# Side-chain changes in a nanobody against an archaeal CRM domain-containing protein

The target was a CRM domain-containing protein from Archaea.

Target sequence: MTEREAKKELLRRAKDIDATVRVGKDGVTESLNNEIVEQLKKKRLIKVKVLNNSDSDTKDVAEQITTATGSVAVDVRGGVILLADKRTWDSMCQKKFD

Starting nanobody, numbered sequentially along the chain: EVQLVESGGGLVQPGGSLTLSCAASGSIFSFDVMAWYRQAPGKKRELVAGITKSGTPFYMDSVKGRFTISRDNAKNSVYLQMNSLRAEDTAVYYCAAVRHRDGIAYGYFDYWGQGTLVTVSS

Folding the sequences together gives this model.
């Protein structure tokens, strides 16, 4: 499916997902990124909440996390980042084996 | 069409300093994340430092306090100031950039430079 279609499907799957990772005053740390990697191995789709007392813009946080973890930030809104496992995202977009 | 070109590598003594530069040619649009990676012989390429579109830097722990990343969006350029260099910093350094995509941030880079060698040796 297209990237737009894949995003729409993952948003549908995420409707009832609660945030399991929170980014606070310390920002994006190595330990935070390690936790994200471990959760994505198990859950493939997670939400990260950027707390109001963070100095970082939510989009900046998403850029830092995806760069460090190799994940895809499918959506960034309301202080919440929807992160997908890269393999799951690539498989849904199916560019290589059609 | 878009080409990233690194410069500023060379031979330097331990404790020395170097500034790496990277400029995009052929590009008329901005990038999201720009970053520096490095690869030492026999090792995997690893992230050294990145800088978000808005200018927020982030670093691997081993270079924190010694390296400073910066960018000039008007020139589509990214820089790495490397201070207090150690033998362990010896590697080929690669510039990388993410193409902007609305509402999605990727964990992979669309553009890579050819690399510039940094050798830290007595």
């Amino acid at each position: 499916m297209t990237e737009r279609e894949a995003k729409k499907e993952l948003l549908r799957r995420a409707k009832d997902i609660d945030a399991t990772v929170r980014v606070g005053k310390d920002g994006v740390t190595e330990s935070l990124n390690n936790e994200i990697v471990e959760q994505l191995k198990k859950k493939r789709l997670i939400k990260v909440k950027v707390l109001n007392n963070s100095d970082s813009d939510t989009k900046d946080v998403a850029e830092q996390i995806t760069t460090a973890t190799g994940s895809v930030a499918v959506d960034v809104r309301g202080g919440v980042i929807l992160l997908a496992d890269k393999r799951t995202w690539d498989s849904m977009c199916q560019k290589k084996f059609d | 069409e878009v080409q990233l070109v690194e410069s500023g590598g060379g031979l330097v003594q331990p404790g020395g300093s170097l500034t790496l530069s990277c400029a995009a040619s052929g590009s008329i649009f901005s990038f999201d994340v720009m970053a520096w990676y490095r690869q030492a012989p026999g090792k995997k390429r690893e992230l050294v430092a990145g800088i978000t579109k808005s200018g927020t830097p982030f670093y691997m722990d081993s270079v924190k306090g010694r390296f400073t990343i910066s960018r000039d969006n008007a020139k589509n350029s990214v820089y790495l100031q490397m201070n207090s260099l150690r033998a362990e910093d010896t590697a080929v350094y690669y510039c990388a950039a993410v193409r902007h995509r609305d509402g999605i941030a990727y964990g992979y880079f669309d553009y890579w430079g050819q690399g510039t060698l940094v050798t830290v040796s007595s």

All structures and effects on binding described here were computed predictions, not laboratory measurements.

## T52H+R101N

The first candidate, T52H+R101N, scored far below the starting design, which remained the incumbent. In the binder's CDR2, Thr52 had hydrogen-bonded to target Asp60 and rested against Glu63, while Arg101 in CDR3 only grazed target Glu3. The candidate could not be placed reliably on the target, so neither change could be blamed individually.

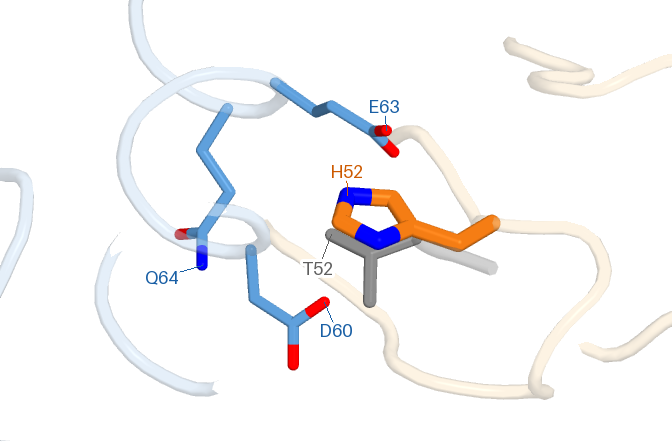
T52H beside target Asp60, Glu63 and Gln64, with the old side chain gray, the new one orange and target residues blue. In every panel, a dashed line is a polar contact in that particular model; the description keeps to bonds found in a majority of the models.

## Y108F+F109M

Changing two CDR3 neighbours, Y108F+F109M, gave a candidate that scored above the incumbent and replaced it. Without its hydroxyl, the ring at position 108 still lay against target Lys86 and also reached Gly70. Met109 only brushed target Thr67, where phenylalanine had packed, and binder Gly103 gained a backbone hydrogen bond to target Lys7. This comparison could not separate the two changes.

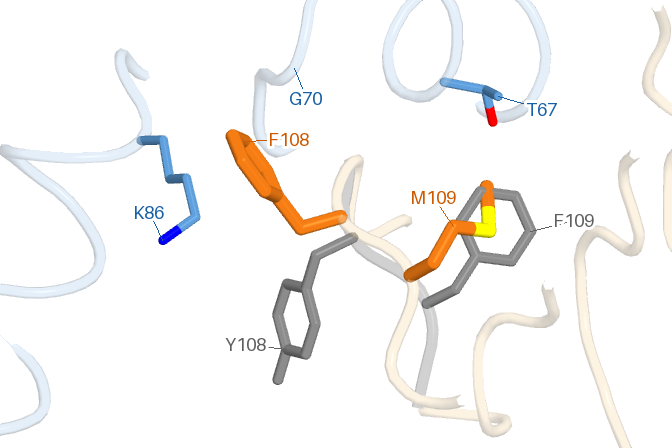
Y108F+F109M with target Thr67, Gly70 and Lys86.

## R101Y

R101Y scored above the incumbent and was carried forward. Arg101 had by now formed a salt bridge with target Glu3, whereas tyrosine made no consistent contact. The benefit may have come from the loop settling differently: binder His100 met target Glu63, and binder Asp102 gained a salt bridge to Arg4 and a backbone hydrogen bond to Lys7 on the target. Binder Gly103 gave up its bond to Lys7, and binder Tyr106 lost contact with target Val72.

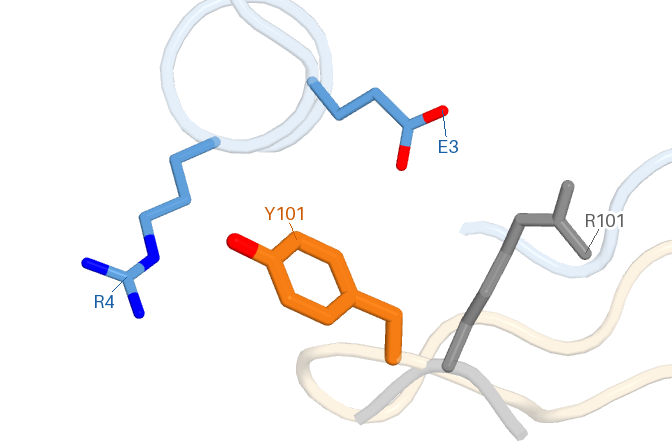
R101Y near target Glu3 and Arg4.

## A105I

With A105I in CDR3, the candidate scored above the incumbent and succeeded it. Alanine had offered only a main-chain hydrogen bond to Ala73 in a target strand. Isoleucine kept that bond and packed against Ala73 and the target's helical Lys59, Ala62, Glu63 and Thr66. Its larger, branched side chain probably filled space between helix and strand. Binder Tyr106 and Phe108 also closed onto target Val72.

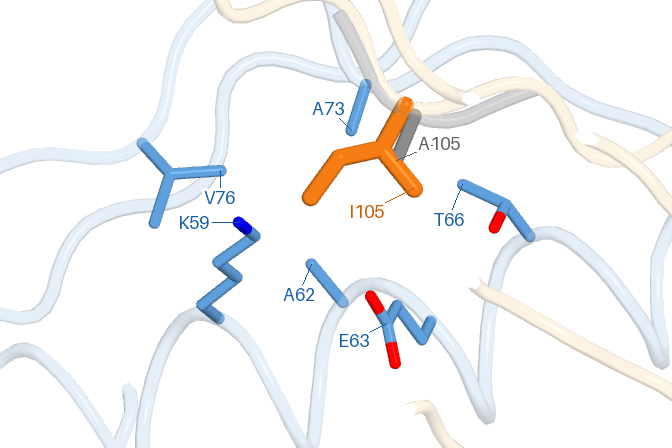
A105I among target Lys59, Ala62, Glu63, Thr66 and Ala73.

## T56S

The CDR2 change T56S scored about level with the incumbent and was not adopted. Serine preserved threonine's hydrogen bond to target Asp60, suggesting that the extra methyl group contributed little.

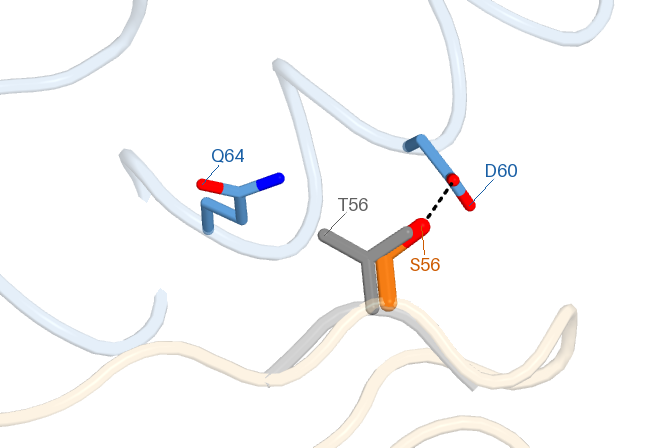
T56S beside target Asp60 and Gln64.

## D102Y

D102Y scored on a par with the incumbent, so aspartate stayed. Tyrosine gave up the salt bridge to target Arg4 but still lay against that residue and kept the backbone hydrogen bond to target Lys7. The charge at this CDR3 position appeared replaceable.

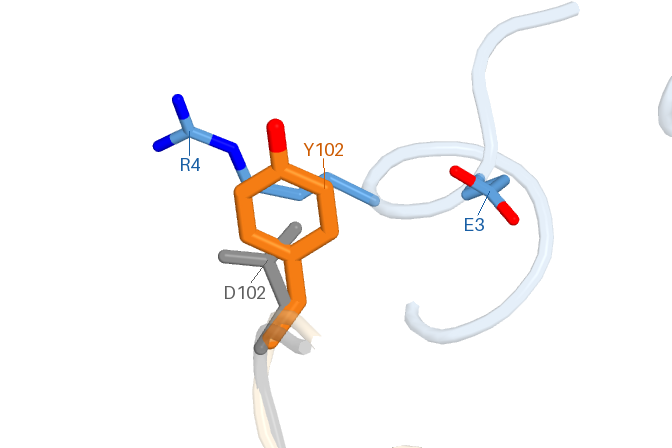
D102Y with target Glu3 and Arg4.

## Y106G

The Y106G candidate scored below the incumbent. This CDR3 tyrosine had hydrogen-bonded to target Glu3 and packed against Val72 and Trp89, whereas glycine merely skimmed target Thr66 and Ser71. Binder Asp102 also lost its hold on target Arg4 and Lys7. Removing the ring plausibly uncovered a hydrophobic patch and loosened the loop.

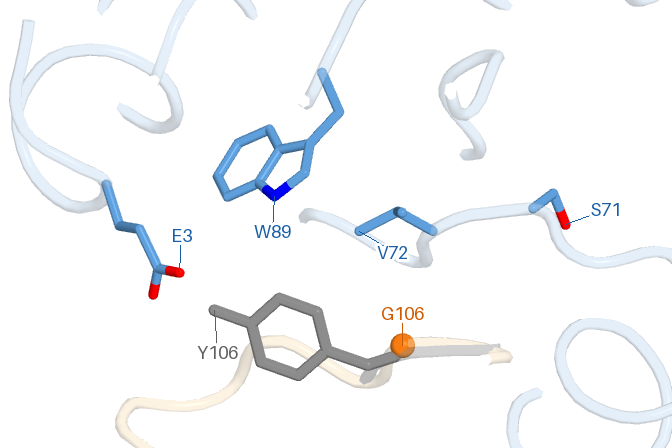
Y106G with target Glu3, Ser71, Val72 and Trp89.

## F108Y

Restoring tyrosine through F108Y produced a candidate that scored roughly even with the incumbent, and phenylalanine was retained. Both rings rested on target Val72 and Lys86. This indifference to the hydroxyl hinted that F109M had driven the earlier paired gain, although the surrounding loop had since changed.

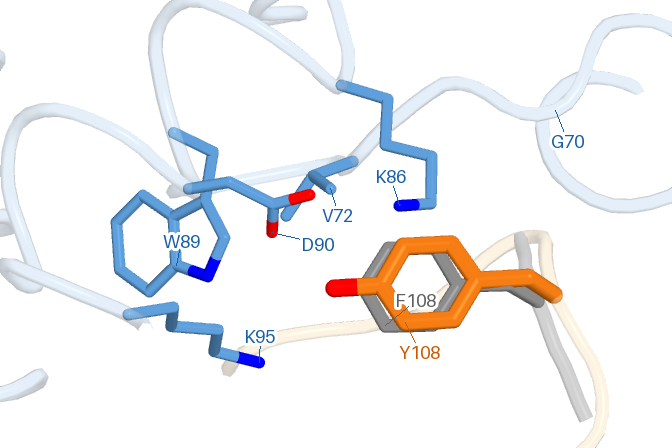
F108Y near target Gly70, Val72, Lys86 and Trp89.

## D32R

D32R, a charge reversal in CDR1, scored far below the incumbent. Aspartate had sat near the like-charged target Glu63, and arginine formed a salt bridge with it, so the local chemistry did not explain the result. The cost may have arisen in CDR3, where His100 lost contact with target Glu63, and Asp102 lost its packing against target Arg4 and its backbone bond to Lys7.

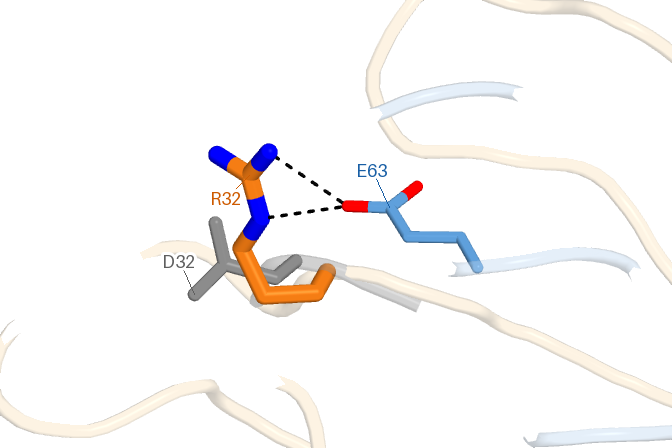
D32R beside target Glu63.

## K53R

Exchanging one positive CDR2 side chain for another, K53R scored about the same as the incumbent and was set aside. Either residue made a backbone hydrogen bond to target Glu63, an interaction that presumably depended little on the side chain.

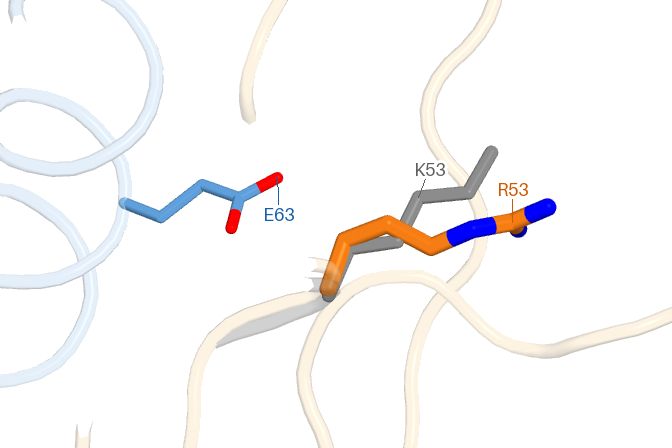
K53R beside target Glu63.

## G107A

G107A added a methyl group to CDR3 and scored far below the incumbent. Alanine kept the main-chain hydrogen bond to target Ser71 and packed against Gly70 and Ser71. However, binder Tyr106 came away from target Val72 and Trp89, and binder Ile104 from target Glu3. Glycine probably allowed a close fit or backbone shape that a side chain disturbed.

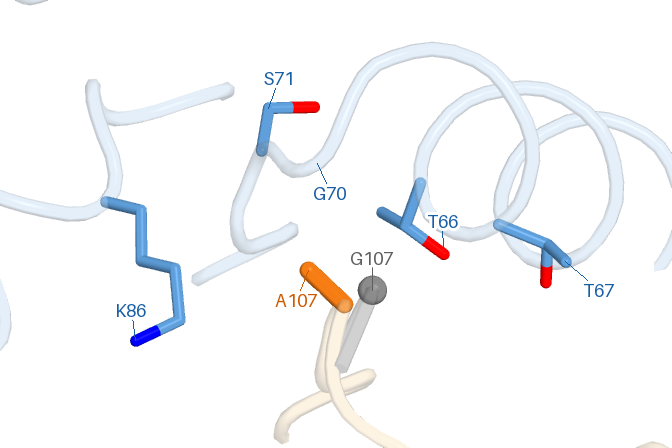
G107A with target Thr66, Thr67, Gly70 and Ser71.

## I105P+F108Y

Together, I105P+F108Y scored far below the incumbent. Proline, which has no amide hydrogen to donate, still touched target Ala73 but lost the main-chain bond and isoleucine's packing against the helix. Tyr108 kept contact with target Lys86 but not Val72. Since F108Y alone had been tolerated, proline was the likelier cause.

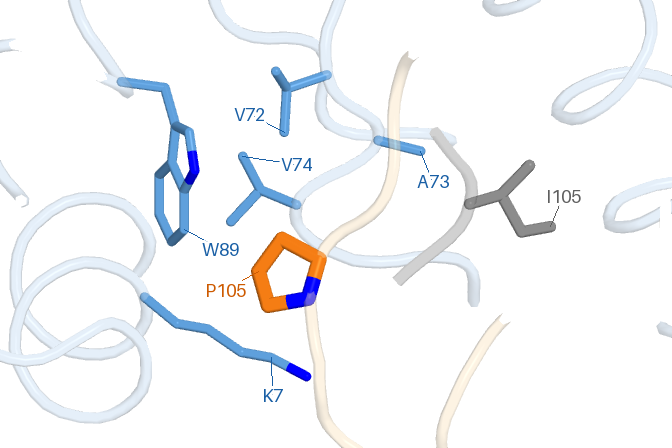
I105P near target Val72, Ala73 and Val74, with the old binder laid onto the new pose.

## F58T+F108Q

The candidate carrying F58T+F108Q scored far below the incumbent. Phe58 in CDR2 had lain against target Gln64 and Thr67, and Phe108 in CDR3 against target Val72 and Lys86. With both rings replaced by polar groups, no dependable binding arrangement was predicted. Lost aromatic packing was a plausible reason, but each change's share was unknown.

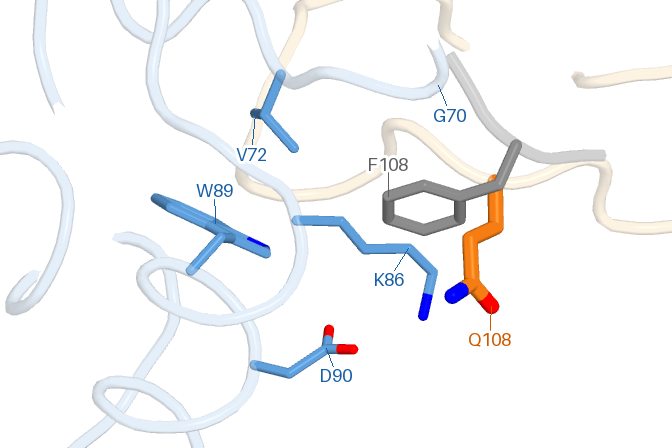
F108Q near target Val72, Lys86 and Trp89, with the variant laid onto the earlier design's pose.

## F58N+F108L

At the same positions, F58N+F108L scored far below the incumbent. The modelled complex was again too uncertain for its contacts to be read. Keeping position 108 hydrophobic did not rescue the pair, which could reflect a need for a ring at 58, at 108 or at both.

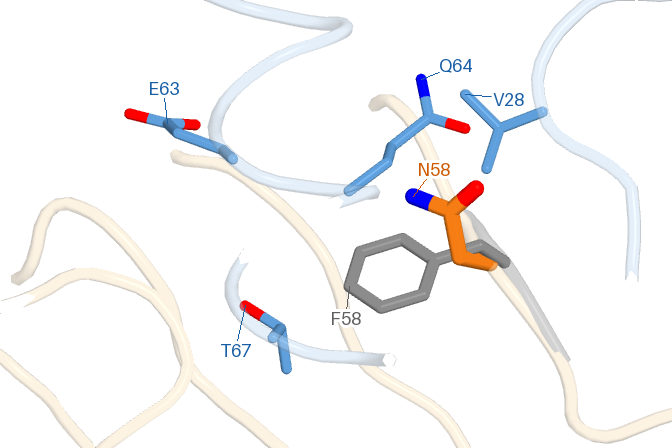
F58N near target Gln64 and Thr67, with the variant laid onto the earlier design's pose.

## I104F+I105L

I104F+I105L, a pair of hydrophobic exchanges in CDR3, scored far below the incumbent. Phe104 kept isoleucine's contacts with target Glu3, Lys7 and Trp89 and added Val74. Leu105 retained the main-chain bond and most of the packing but no longer reached target Thr66, while binder Asp102 detached from target Arg4 and Lys7. Shape seemed to matter beyond hydrophobicity, though neither change was tested alone.

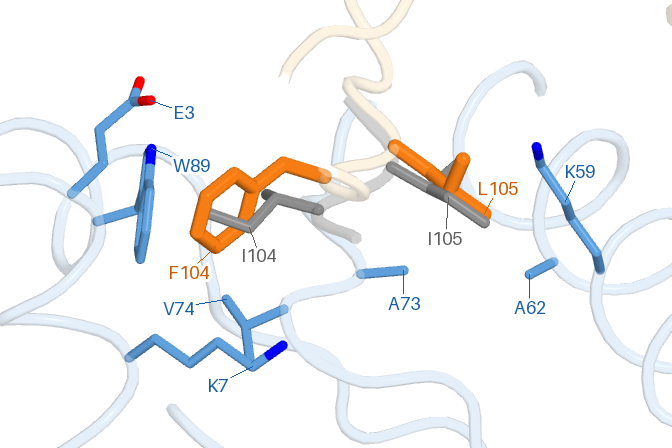
I104F+I105L among target Lys7, Lys59, Ala62, Ala73, Val74 and Trp89.

## G107S

With G107S, the candidate scored far below the incumbent. Serine hydrogen-bonded to the backbone of target Gly70, but glycine's main-chain bond to Ser71 disappeared and binder Phe108 left target Val72. As with alanine, a small side chain apparently made local contacts at its neighbours' expense.

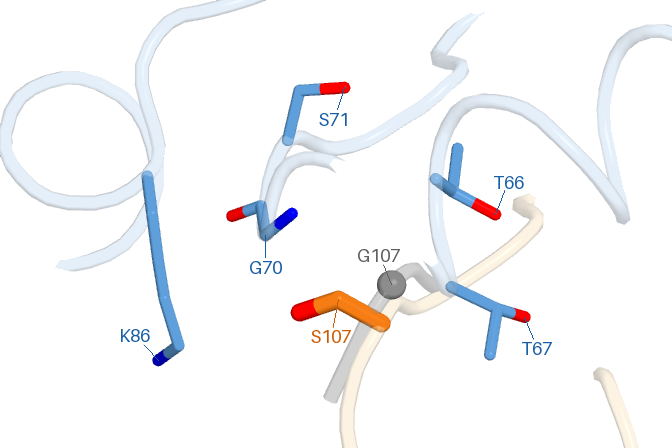
G107S with target Thr66, Thr67, Gly70 and Ser71.

## V33Y+Y106A

The combination V33Y+Y106A scored far below the incumbent. In CDR1, Tyr33 kept valine's contact with target Glu63 and extended to Thr67, which binder Phe58 no longer touched. Ala106 lost the hydrogen bond to target Glu3 and the packing against Trp89, and only brushed Val72. The result was consistent with Y106G, although the added bulk at position 33 may also have contributed.

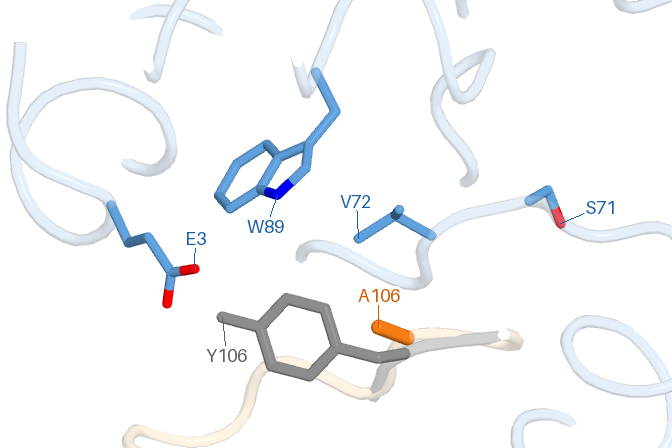
Y106A with target Glu3, Ser71, Val72 and Trp89.

## I105P

On its own, I105P scored far below the incumbent. The residue lost its bond to target Ala73 and its place against the adjacent helix, lying instead against target Lys7, Val74 and Trp89. New hydrogen bonds from the binder's framework, Tyr37 to target Thr67 and Asp61 to target Glu30, suggested a shifted pose. Proline was thus sufficient for a large decline without F108Y.

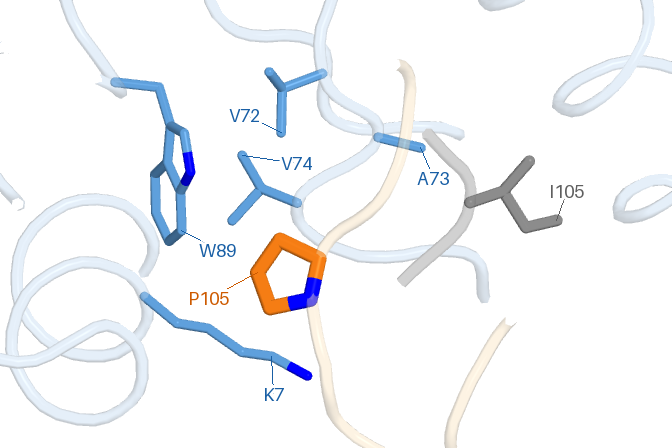
I105P near target Lys7, Val74 and Trp89, with the old binder laid onto the new pose.

## R101Y+A105I+Y108F+F109M

The best design overall carried R101Y+A105I+Y108F+F109M. It scored far above the starting nanobody, and its interface was predicted with confidence.

Final sequence: EVQLVESGGGLVQPGGSLTLSCAASGSIFSFDVMAWYRQAPGKKRELVAGITKSGTPFYMDSVKGRFTISRDNAKNSVYLQMNSLRAEDTAVYYCAAVRHYDGIIYGFMDYWGQGTLVTVSS

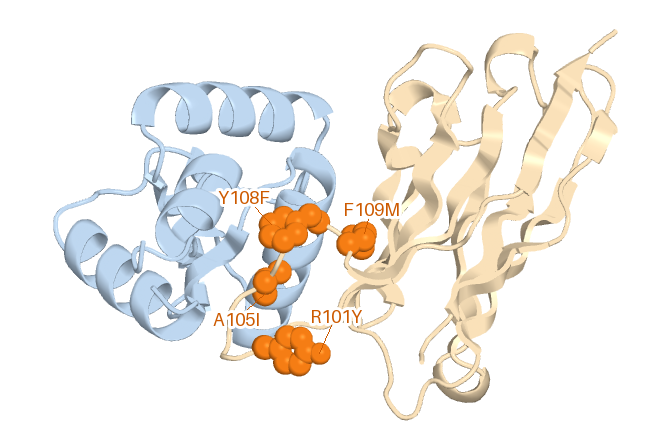
The final complex, with the target pale blue, the binder pale orange and side chains that differ from the start as orange spheres.

## What the predictions favored

The predictions favored a CDR3 whose backbone paired with target Ala73 and Ser71 through positions 105 and 107. Isoleucine suited 105 best among the residues tried, filling in beside the target helix, and glycine suited 107. Tyrosine at 106 covered target Val72 and Trp89, with binder Ile104 also against Trp89, and either phenylalanine or tyrosine served at 108. Tyrosine was preferred to arginine at 101, probably indirectly, while support for methionine at 109 was less certain.

Along the target helix, the favored design kept small hydroxyl-bearing residues at binder positions 52, 54 and 56 facing target Asp60, and Phe58 against target Gln64 and Thr67. Positions 52 and 58 were changed only alongside others, and 54 was never varied. Arginine at 53, serine at 56 and tyrosine at 102 were tolerated.

The changes to avoid, for predicted binding, were proline at 105, loss of the ring at 106, even a small side chain at 107, arginine at 32, joint removal of the rings at 58 and 108, and the pairs I104F+I105L and T52H+R101N. A new salt bridge or hydrogen bond brought no predicted advantage when the close fit of CDR3 was disturbed along with it.